# Reading a minibinder's interface with a cyclic nucleotide-binding domain protein

The target is a cyclic nucleotide-binding domain-containing protein from unclassified Elusimicrobiota, possibly just one domain of it.

Target sequence: MVYDKTPDELSWLLNFFMKVDMFSALSPEELYEVVRHIRKTNYRKDDRIVEQGTAGDSFFIISKGTAKAILKKDHKTVELGVLGPDQFFGEMALILDQPRSATVMAAEDLECFVLLKTDFQLLVSKNPVFAKIVQTASKERSSKINKKN

The starting design is a helical minibinder of 92 residues: GRVERVVRRMRRGLRRISREDLVDAYALFFYAAENGVEGVLEEAVREARSERLREYLERLLRLIREYGLSEEEERELMRRMAREAYREARRQ

The predicted pose of the binder on its target:
């Protein structure tokens, strides 16, 4: 898979991870290697990035635009929240090893950086700050879903 | 060897570069190792927004040419310079 990232895009991703990687065991080579394999993906308004009930194999970081998380329950659609730049989603399925808990849909044109499961797991395993951030978000989001059920 | 000498001559100058520009340099140096060192650095010099980063990159290019580094030596230099920029960014 060929990456088409510019130096500016690489710098954005490295800055994102270096904020948390300050306390990690990843070498500069390992961090760069993870970052260079991250894919950039664009979505149009109303595109479904992840769909409730499907298997999860990816983690998403929003660089531009907004997305909304929705839950389908008992023939009703419940909006769980809005996600914008520097926020992420898709961690719950990977951390909990469960199907997607909610649908995430682009609220406007959206640009994401996408990590495959293995790269996400490497980051979590070697970066305690990142691990805490995604685990905290997973617990908060899981609690929201349980309250809406 | 020649790569180490360039690294030593260039190390001190990193302290004058802001943390944000050091992260940019770290990304640039690995990118250059993959995509053609002199070409990538020449473009970065032309497009640099920071005077200090531009001057640093110009000096680096000058030394690369002065020492007559092979393409493989240029790639190794970039990897080493990326590590130096990373370390300095983390220190700041």
């Amino acid at each position: 898979m060929v990456y088409d990232k510019t130096p500016d895009e690489l710098s954005w991703l490295l800055n994102f991870f270096m904020k948390v990687d300050m306390f990690s065991a990843l070498s500069p080579e390992e961090l760069y290697e993870v970052v260079r394999h991250i894919r950039k993906t664009n979505y149009r308004k109303d595109d479904r990035i992840v769909e409730q009930g499907t298997a999860g194999d990816s983690f998403f970081i929003i660089s531009k635009g907004t997305a909304k998380a929705i839950l389908k329950k008992d023939h009703k659609t419940v909006e769980l929240g809005v996600l914008g730049p520097d926020q992420f989603f898709g961690e719950m399925a990977l951390i909990l090893d469960q199907p997607r808990s909610a649908t995430v849909m682009a609220a406007e044109d959206l640009e994401c950086f996408v990590l495959l499961k293995t790269d996400f797991q490497l980051l979590v395993s070697k970066n305690p700050v990142f691990a805490k951030i995604v685990q905290t978000a997973s617990k908060e989001r899981s609690s929201k879903i349980n309250k809406k059920n | 060897g020649r790569v180490e000498r360039v690294v030593r001559r260039m190390r001190r100058g990193l302290r004058r570069i802001s943390r944000e520009d050091l992260v940019d340099a770290y990304a640039l140096f690995f990118y250059a190792a993959e995509n053609g060192v002199e070409g990538v650095l020449e473009e970065a010099v032309r497009e640099a927004r920071s005077e200090r980063l531009r001057e640093y990159l110009e000096r680096l290019l000058r030394l690369i040419r002065e020492y007559g580094l092979s393409e493989e030596e240029e790639r190794e230099l970039m990897r080493r310079m990326a590590r130096e920029a990373y370390r300095e960014a983390r220190r700041q």

The target site is mostly helical. It combines nonpolar Pro7, Leu10, Leu14, Met18 and Pro28 with polar Ser11, Asn15 and Tyr32 and charged Glu29 and Arg36. The binder meets it with helices 2 and 5.

All structures and binding changes here are computational predictions, unconfirmed by measurement. Each trial modifies the parent sequence, meaning the best design so far. Replacements are always in the binder, and the residues they contact are the target's.

## Trial 1: Val23→His, Glu34→Phe, Arg90→Phe

Val23 rests against target Leu14, Asn15 and Met18. Glu34 hydrogen-bonds to Tyr32 and forms a salt bridge with Arg36, while Arg90 grazes Met22. With these replacements, the binder is predicted to bind much more loosely. No reliable pose emerges. Losing the charge that pairs with Arg36 may contribute.

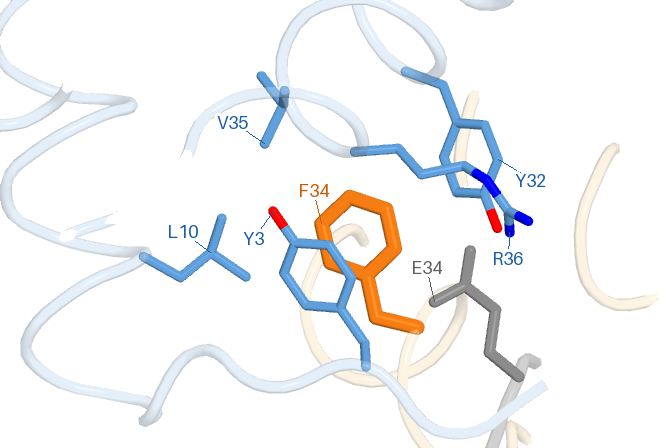
Glu34→Phe near target Tyr32 and Arg36, with the old side chain gray, the new one orange and target residues blue. Each close-up shows one of several predicted models, with close polar atoms joined by dashes; a bond that most other predictions lack is treated as absent in the text.

## Trial 2: Val23→Ile, Tyr86→Arg

Val23 sits on target Leu14, Asn15 and Met18, and Tyr86 lies against Met18 and Pro28. This variant is computed to underperform the parent sequence badly. Its placement is uncertain. Isoleucine adds little bulk, so the likelier problem is a charge where a ring covered nonpolar surface.

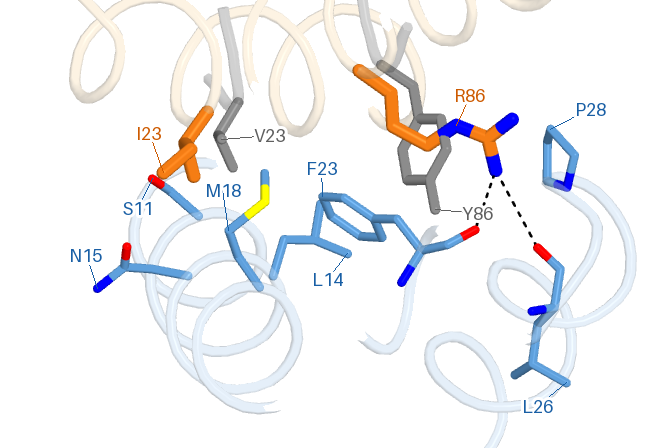
Tyr86→Arg and Val23→Ile near target Leu14, Met18 and Pro28.

## Trial 3: Arg19→Gln, Glu34→Arg, Tyr86→Arg

Arg19 brushes target Asn15 and Met18, Glu34 engages Tyr32 and Arg36, and Tyr86 covers Met18 and Pro28. This combination is likely a major setback. It yields no dependable complex. Arginine at 34 could repel target Arg36, and the ring at 86 is again missing.

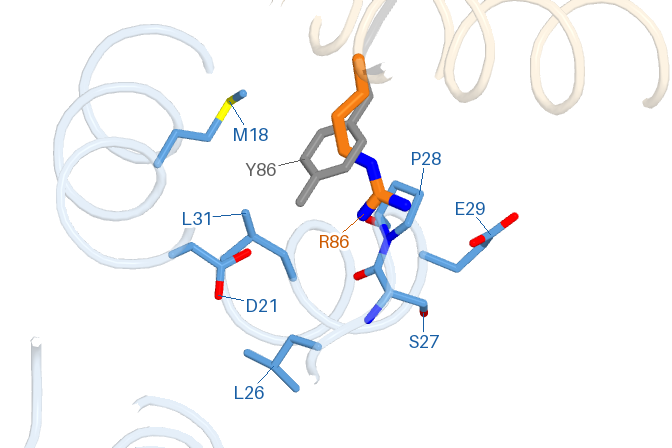
Tyr86→Arg near target Met18 and Pro28, with the variant overlaid on the earlier pose.

## Trial 4: Val23→Ile, Arg83→Tyr, Tyr86→Arg

Val23 and Tyr86 both touch target Met18, while Arg83 forms a salt bridge with Glu29. Here is what the replacements are predicted to do: lower affinity sharply. The pose is unresolved. Tyrosine cannot supply Arg83's charge, but the other two replacements already fared badly without it.

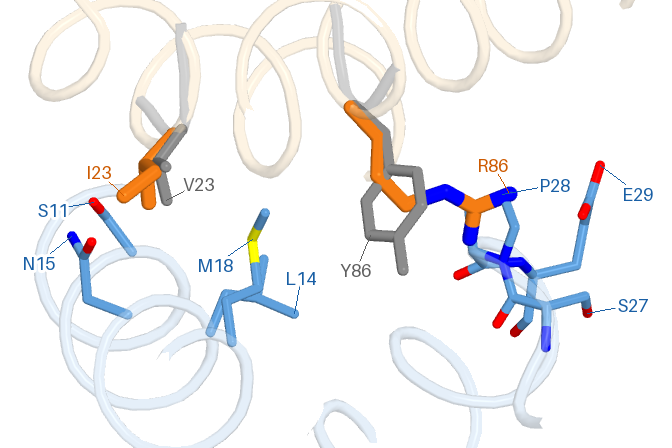
Tyr86→Arg and Val23→Ile near target Leu14, Met18 and Pro28, with the variant overlaid on the earlier pose.

## Trial 5: Glu34→Leu, Ala89→Pro

Glu34 pairs with target Tyr32 and Arg36, and Ala89 just reaches Met18. If these replacements are introduced, binding is expected to weaken greatly. No convincing arrangement is found. Leucine cannot make glutamate's polar bonds, and proline may distort helix 5.

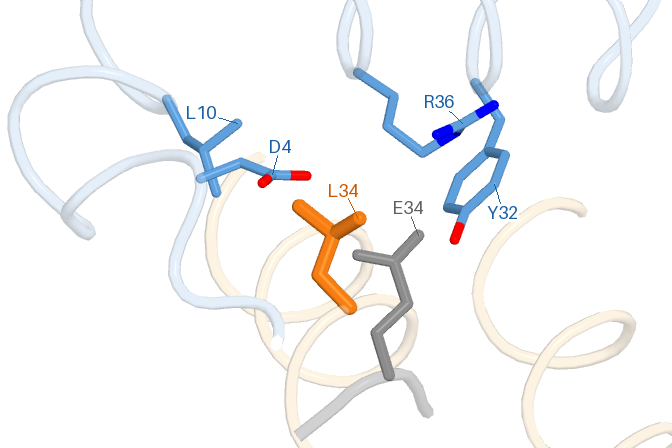
Glu34→Leu near target Tyr32 and Arg36.

## Trial 6: Arg19→Lys, Val23→His

Arg19 skims target Asn15 and Met18, which Val23 contacts along with Leu14. With this pair, the binder is predicted to grip the target worse. Its position is uncertain. Lysine preserves the charge, so suspicion falls on the larger, more polar histidine.

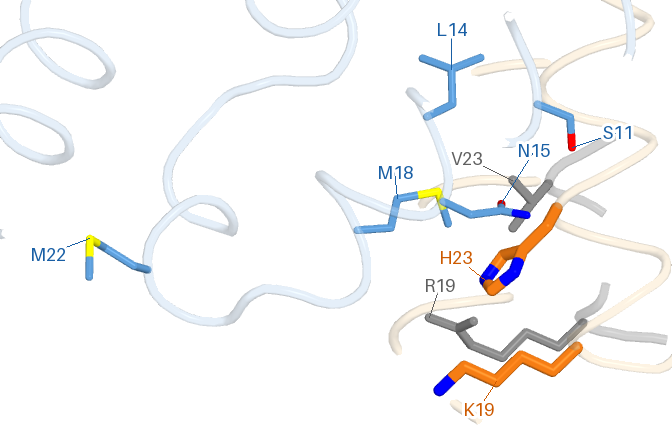
Val23→His and Arg19→Lys near target Leu14, Asn15 and Met18.

## Trial 7: Val23→Glu, Ala27→Asp, Phe30→Leu

Val23 contacts target Leu14, Asn15 and Met18, Ala27 sits against Leu10 and Ser11, and Phe30 spans Pro28, Glu29 and Tyr32. The modelled binder holds the target far more loosely. No trustworthy pose results. Burying acids beside leucines is probably costly, and Leu30 offers less surface than a ring.

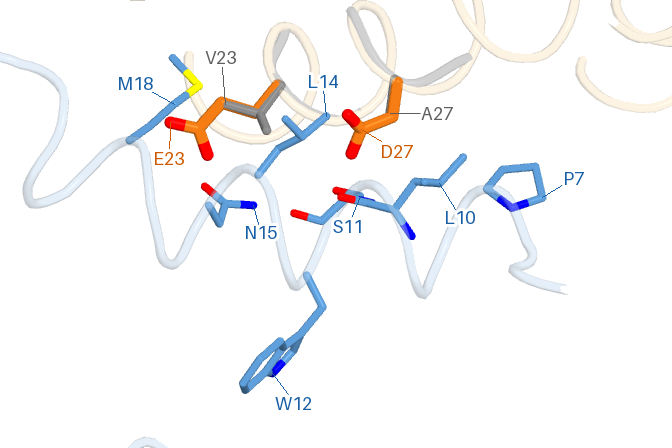
Val23→Glu and Ala27→Asp near target Leu10, Ser11 and Leu14, with the variant overlaid on the earlier pose.

## Trial 8: Asp24→Tyr, Tyr31→Phe, Glu34→Asp

Asp24 hydrogen-bonds to target Ser11, Tyr31 touches Pro7, and Glu34 engages Tyr32 and Arg36. This variant is computed to outperform the parent sequence by a wide margin, and takes its place.

Tyr24 packs against target Pro7, Asp8 and Ser11, with a backbone hydrogen bond to Ser11. Phe31 covers Pro7 and Leu10 and makes a backbone hydrogen bond to Tyr32. Asp34 keeps the Arg36 salt bridge but leaves Tyr32. Binder Leu28 now reaches Pro7, and Arg90 bonds to the backbone of Asp21. Broader coverage around Pro7 plausibly explains the gain, though no replacement is isolated.

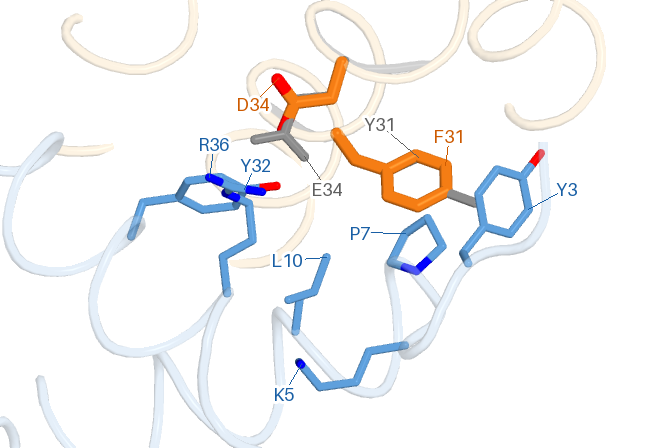
Tyr31→Phe and Glu34→Asp near target Pro7, Leu10, Tyr32 and Arg36.

## Trial 9: Tyr24→Arg, Arg83→Met, Ala89→Gly

Tyr24 covers target Pro7, Asp8 and Ser11, Arg83 pairs with Glu29, and Ala89 grazes Met18. These replacements are likely a large step backward. Arg24 retains only the backbone bond to Ser11, Met83 shifts to Pro28, and Gly89 has no lasting contact. Losing both ring packing and a salt bridge probably matters, and glycine may loosen the helix.

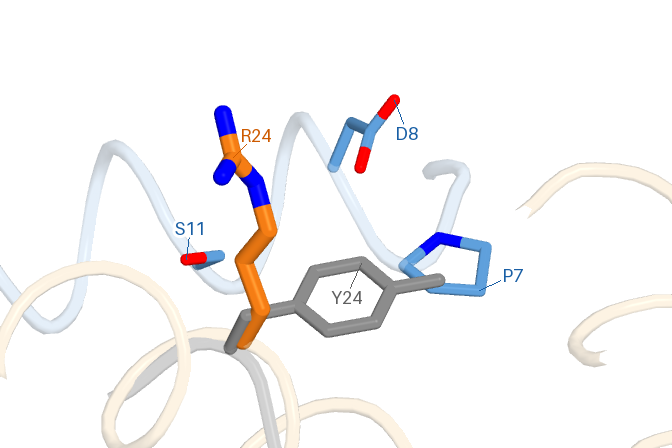
Tyr24→Arg near target Pro7, Asp8 and Ser11.

## Trial 10: Leu28→Phe, Arg83→Met, Ala89→Ser

Binder Leu28 touches target Pro7, Arg83 pairs with Glu29, and Ala89 brushes Met18. The predicted effect is a steep fall in affinity. Phe28 and Ser89 find no new partners, while Met83 again trades Glu29 for Pro28. Binder Arg19, Tyr24 and Phe31 lose hydrogen bonds, although Asp34 gains one. The missing salt bridge is a plausible cause shared with trial 9.

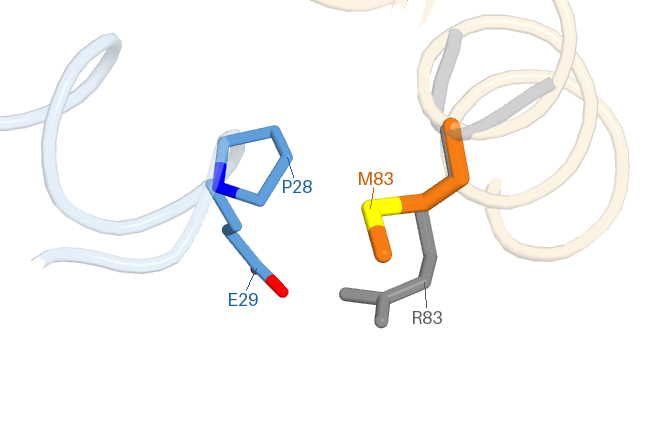
Arg83→Met near target Pro28 and Glu29.

## Trial 11: Ala27→Lys, Asn35→Ile

Ala27 nestles against target Leu10 and Ser11, while Asn35 has no stable partner. If both are replaced, binding is expected to weaken markedly. The binder adopts a different pose, with Lys27 against Phe17, Met18 and Leu31, and Ile35 on Leu10, Ser11 and Leu14. Lysine probably cannot fit alanine's space, and the new contacts do not appear to compensate.

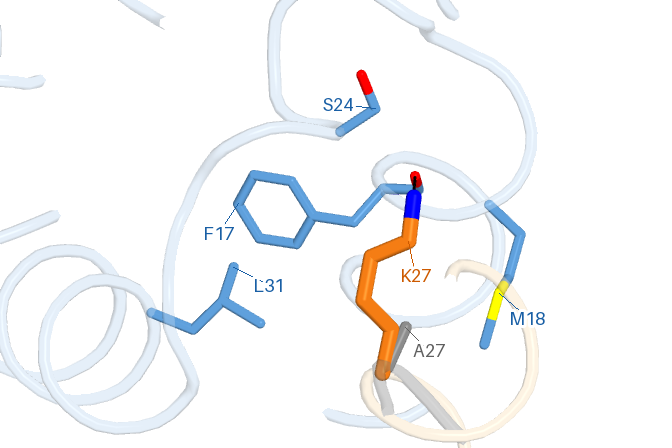
Ala27→Lys near target Phe17, Met18 and Leu31, with the old binder overlaid on the new pose.

## Trial 12: Val23→Thr, Arg83→Trp

Val23 contacts target Leu14, Asn15 and Met18, and Arg83 pairs with Glu29. With these replacements, the predicted grip is weaker. Thr23 loses Met18, and Trp83 lies on Ser27 and Pro28 instead. Binder Arg49 gains a salt bridge with target Asp8, apparently too little to offset the lost nonpolar contact and Glu29 pairing.

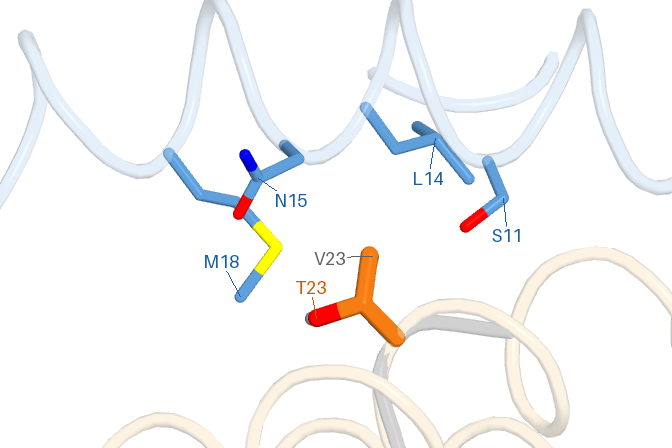
Val23→Thr near target Leu14, Asn15 and Met18.

## Trial 13: Arg19→Phe, Phe30→Trp, Tyr86→Leu

Arg19 hydrogen-bonds to target Asn15, Phe30 rests on Glu29 and Tyr32, and Tyr86 covers Met18 and Pro28. This variant is predicted to bind far more loosely. It cannot be placed reliably. A lost hydrogen bond, crowding by tryptophan or reduced coverage by leucine could each contribute.

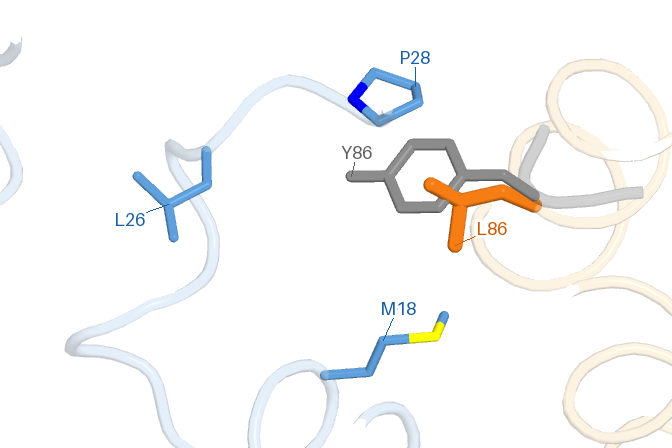
Tyr86→Leu near target Met18, Leu26 and Pro28.

## Trial 14: Tyr26→Phe, Tyr56→Lys

Tyr26 packs against target Leu14, Met18 and Pro28 and hydrogen-bonds to the Pro28 backbone. Tyr56, in helix 4, has no persistent target contact. The variant is computed to outperform the parent sequence and is carried forward.

Phe26 keeps the packing without the hydrogen bond, and Lys56 stays off the interface. Binder Phe30 regains Pro28, Tyr86 reaches Leu31, and Asp34 bonds to Tyr32, while Phe31 and Arg90 lose their backbone-mediated bonds. Removing the hydroxyl may let the rings settle better on this nonpolar patch, though Lys56 could contribute indirectly.

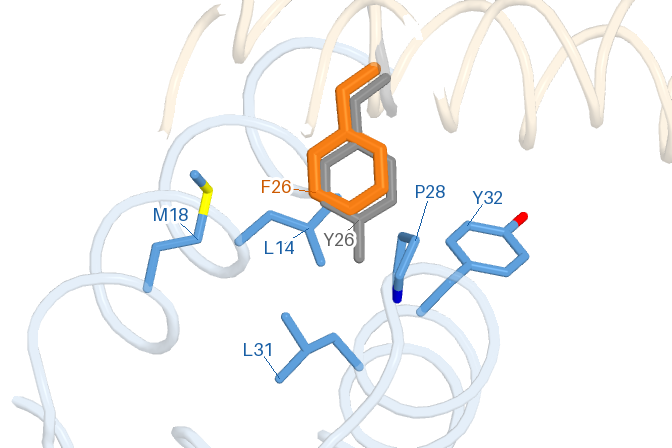
Tyr26→Phe near target Leu14, Met18 and Pro28.

## Trial 15: Arg9→Ala, Ile17→Leu, Arg80→Ala

Arg9 in helix 1, Ile17 in a loop and Arg80 in helix 5 all lack steady target contacts. Replacing them is likely a setback. The new residues also stay off the interface, so contacts do not explain the result.

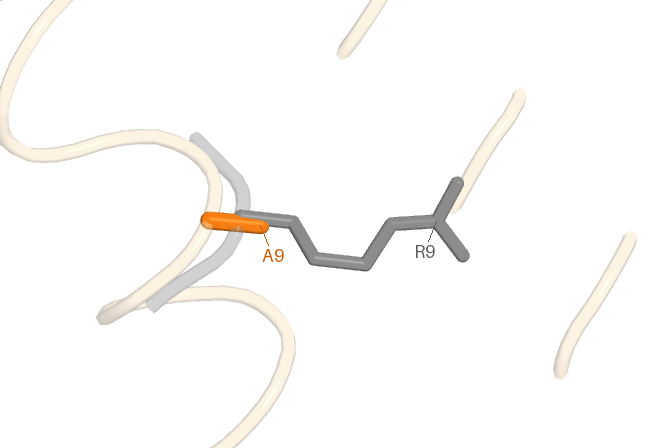
Arg9→Ala, with no target residue near enough to draw.

## What this target wants from a binder

The best design comes from trial 14 and carries Asp24→Tyr, Tyr26→Phe, Tyr31→Phe, Glu34→Asp and Tyr56→Lys. It is predicted to bind far better than the start, with a confidently modelled interface.

Final sequence: GRVERVVRRMRRGLRRISREDLVYAFALFFFAADNGVEGVLEEAVREARSERLREKLERLLRLIREYGLSEEEERELMRRMAREAYREARRQ

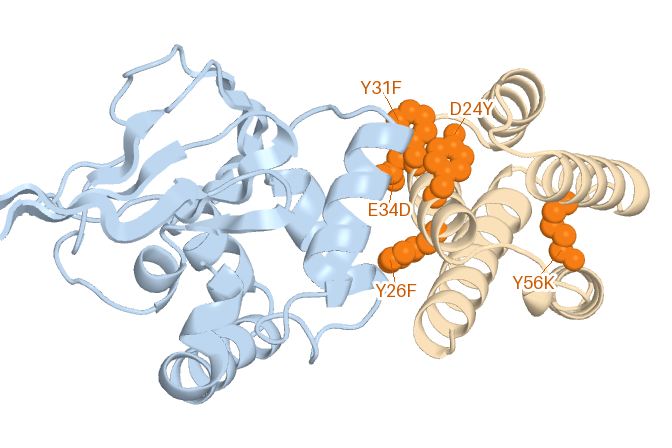
The final complex, with the target pale blue, the binder pale orange and side chains that differ from the start as orange spheres.

The predictions favor a broad, aromatic-rich face. Binder Tyr24, Leu28 and Phe31 surround target Pro7. Binder Phe26, Phe30 and Tyr86 gather around target Pro28, with Phe26 and Tyr86 also covering Met18. Small nonpolar side chains suit binder positions 23 and 27, where valine meets target Leu14 and Met18 and alanine meets Leu10 and Ser11.

Polar partners complete the face: binder Arg83 for target Glu29, Arg19 for Asn15, and an acid at 34 near Tyr32 and Arg36. Because replacements came in groups, each preference is an inference. The predictions argue against charge or extra bulk at 23 and 27, removing the rings at 24, 30 or 86, and giving up the charges at 34 or 83.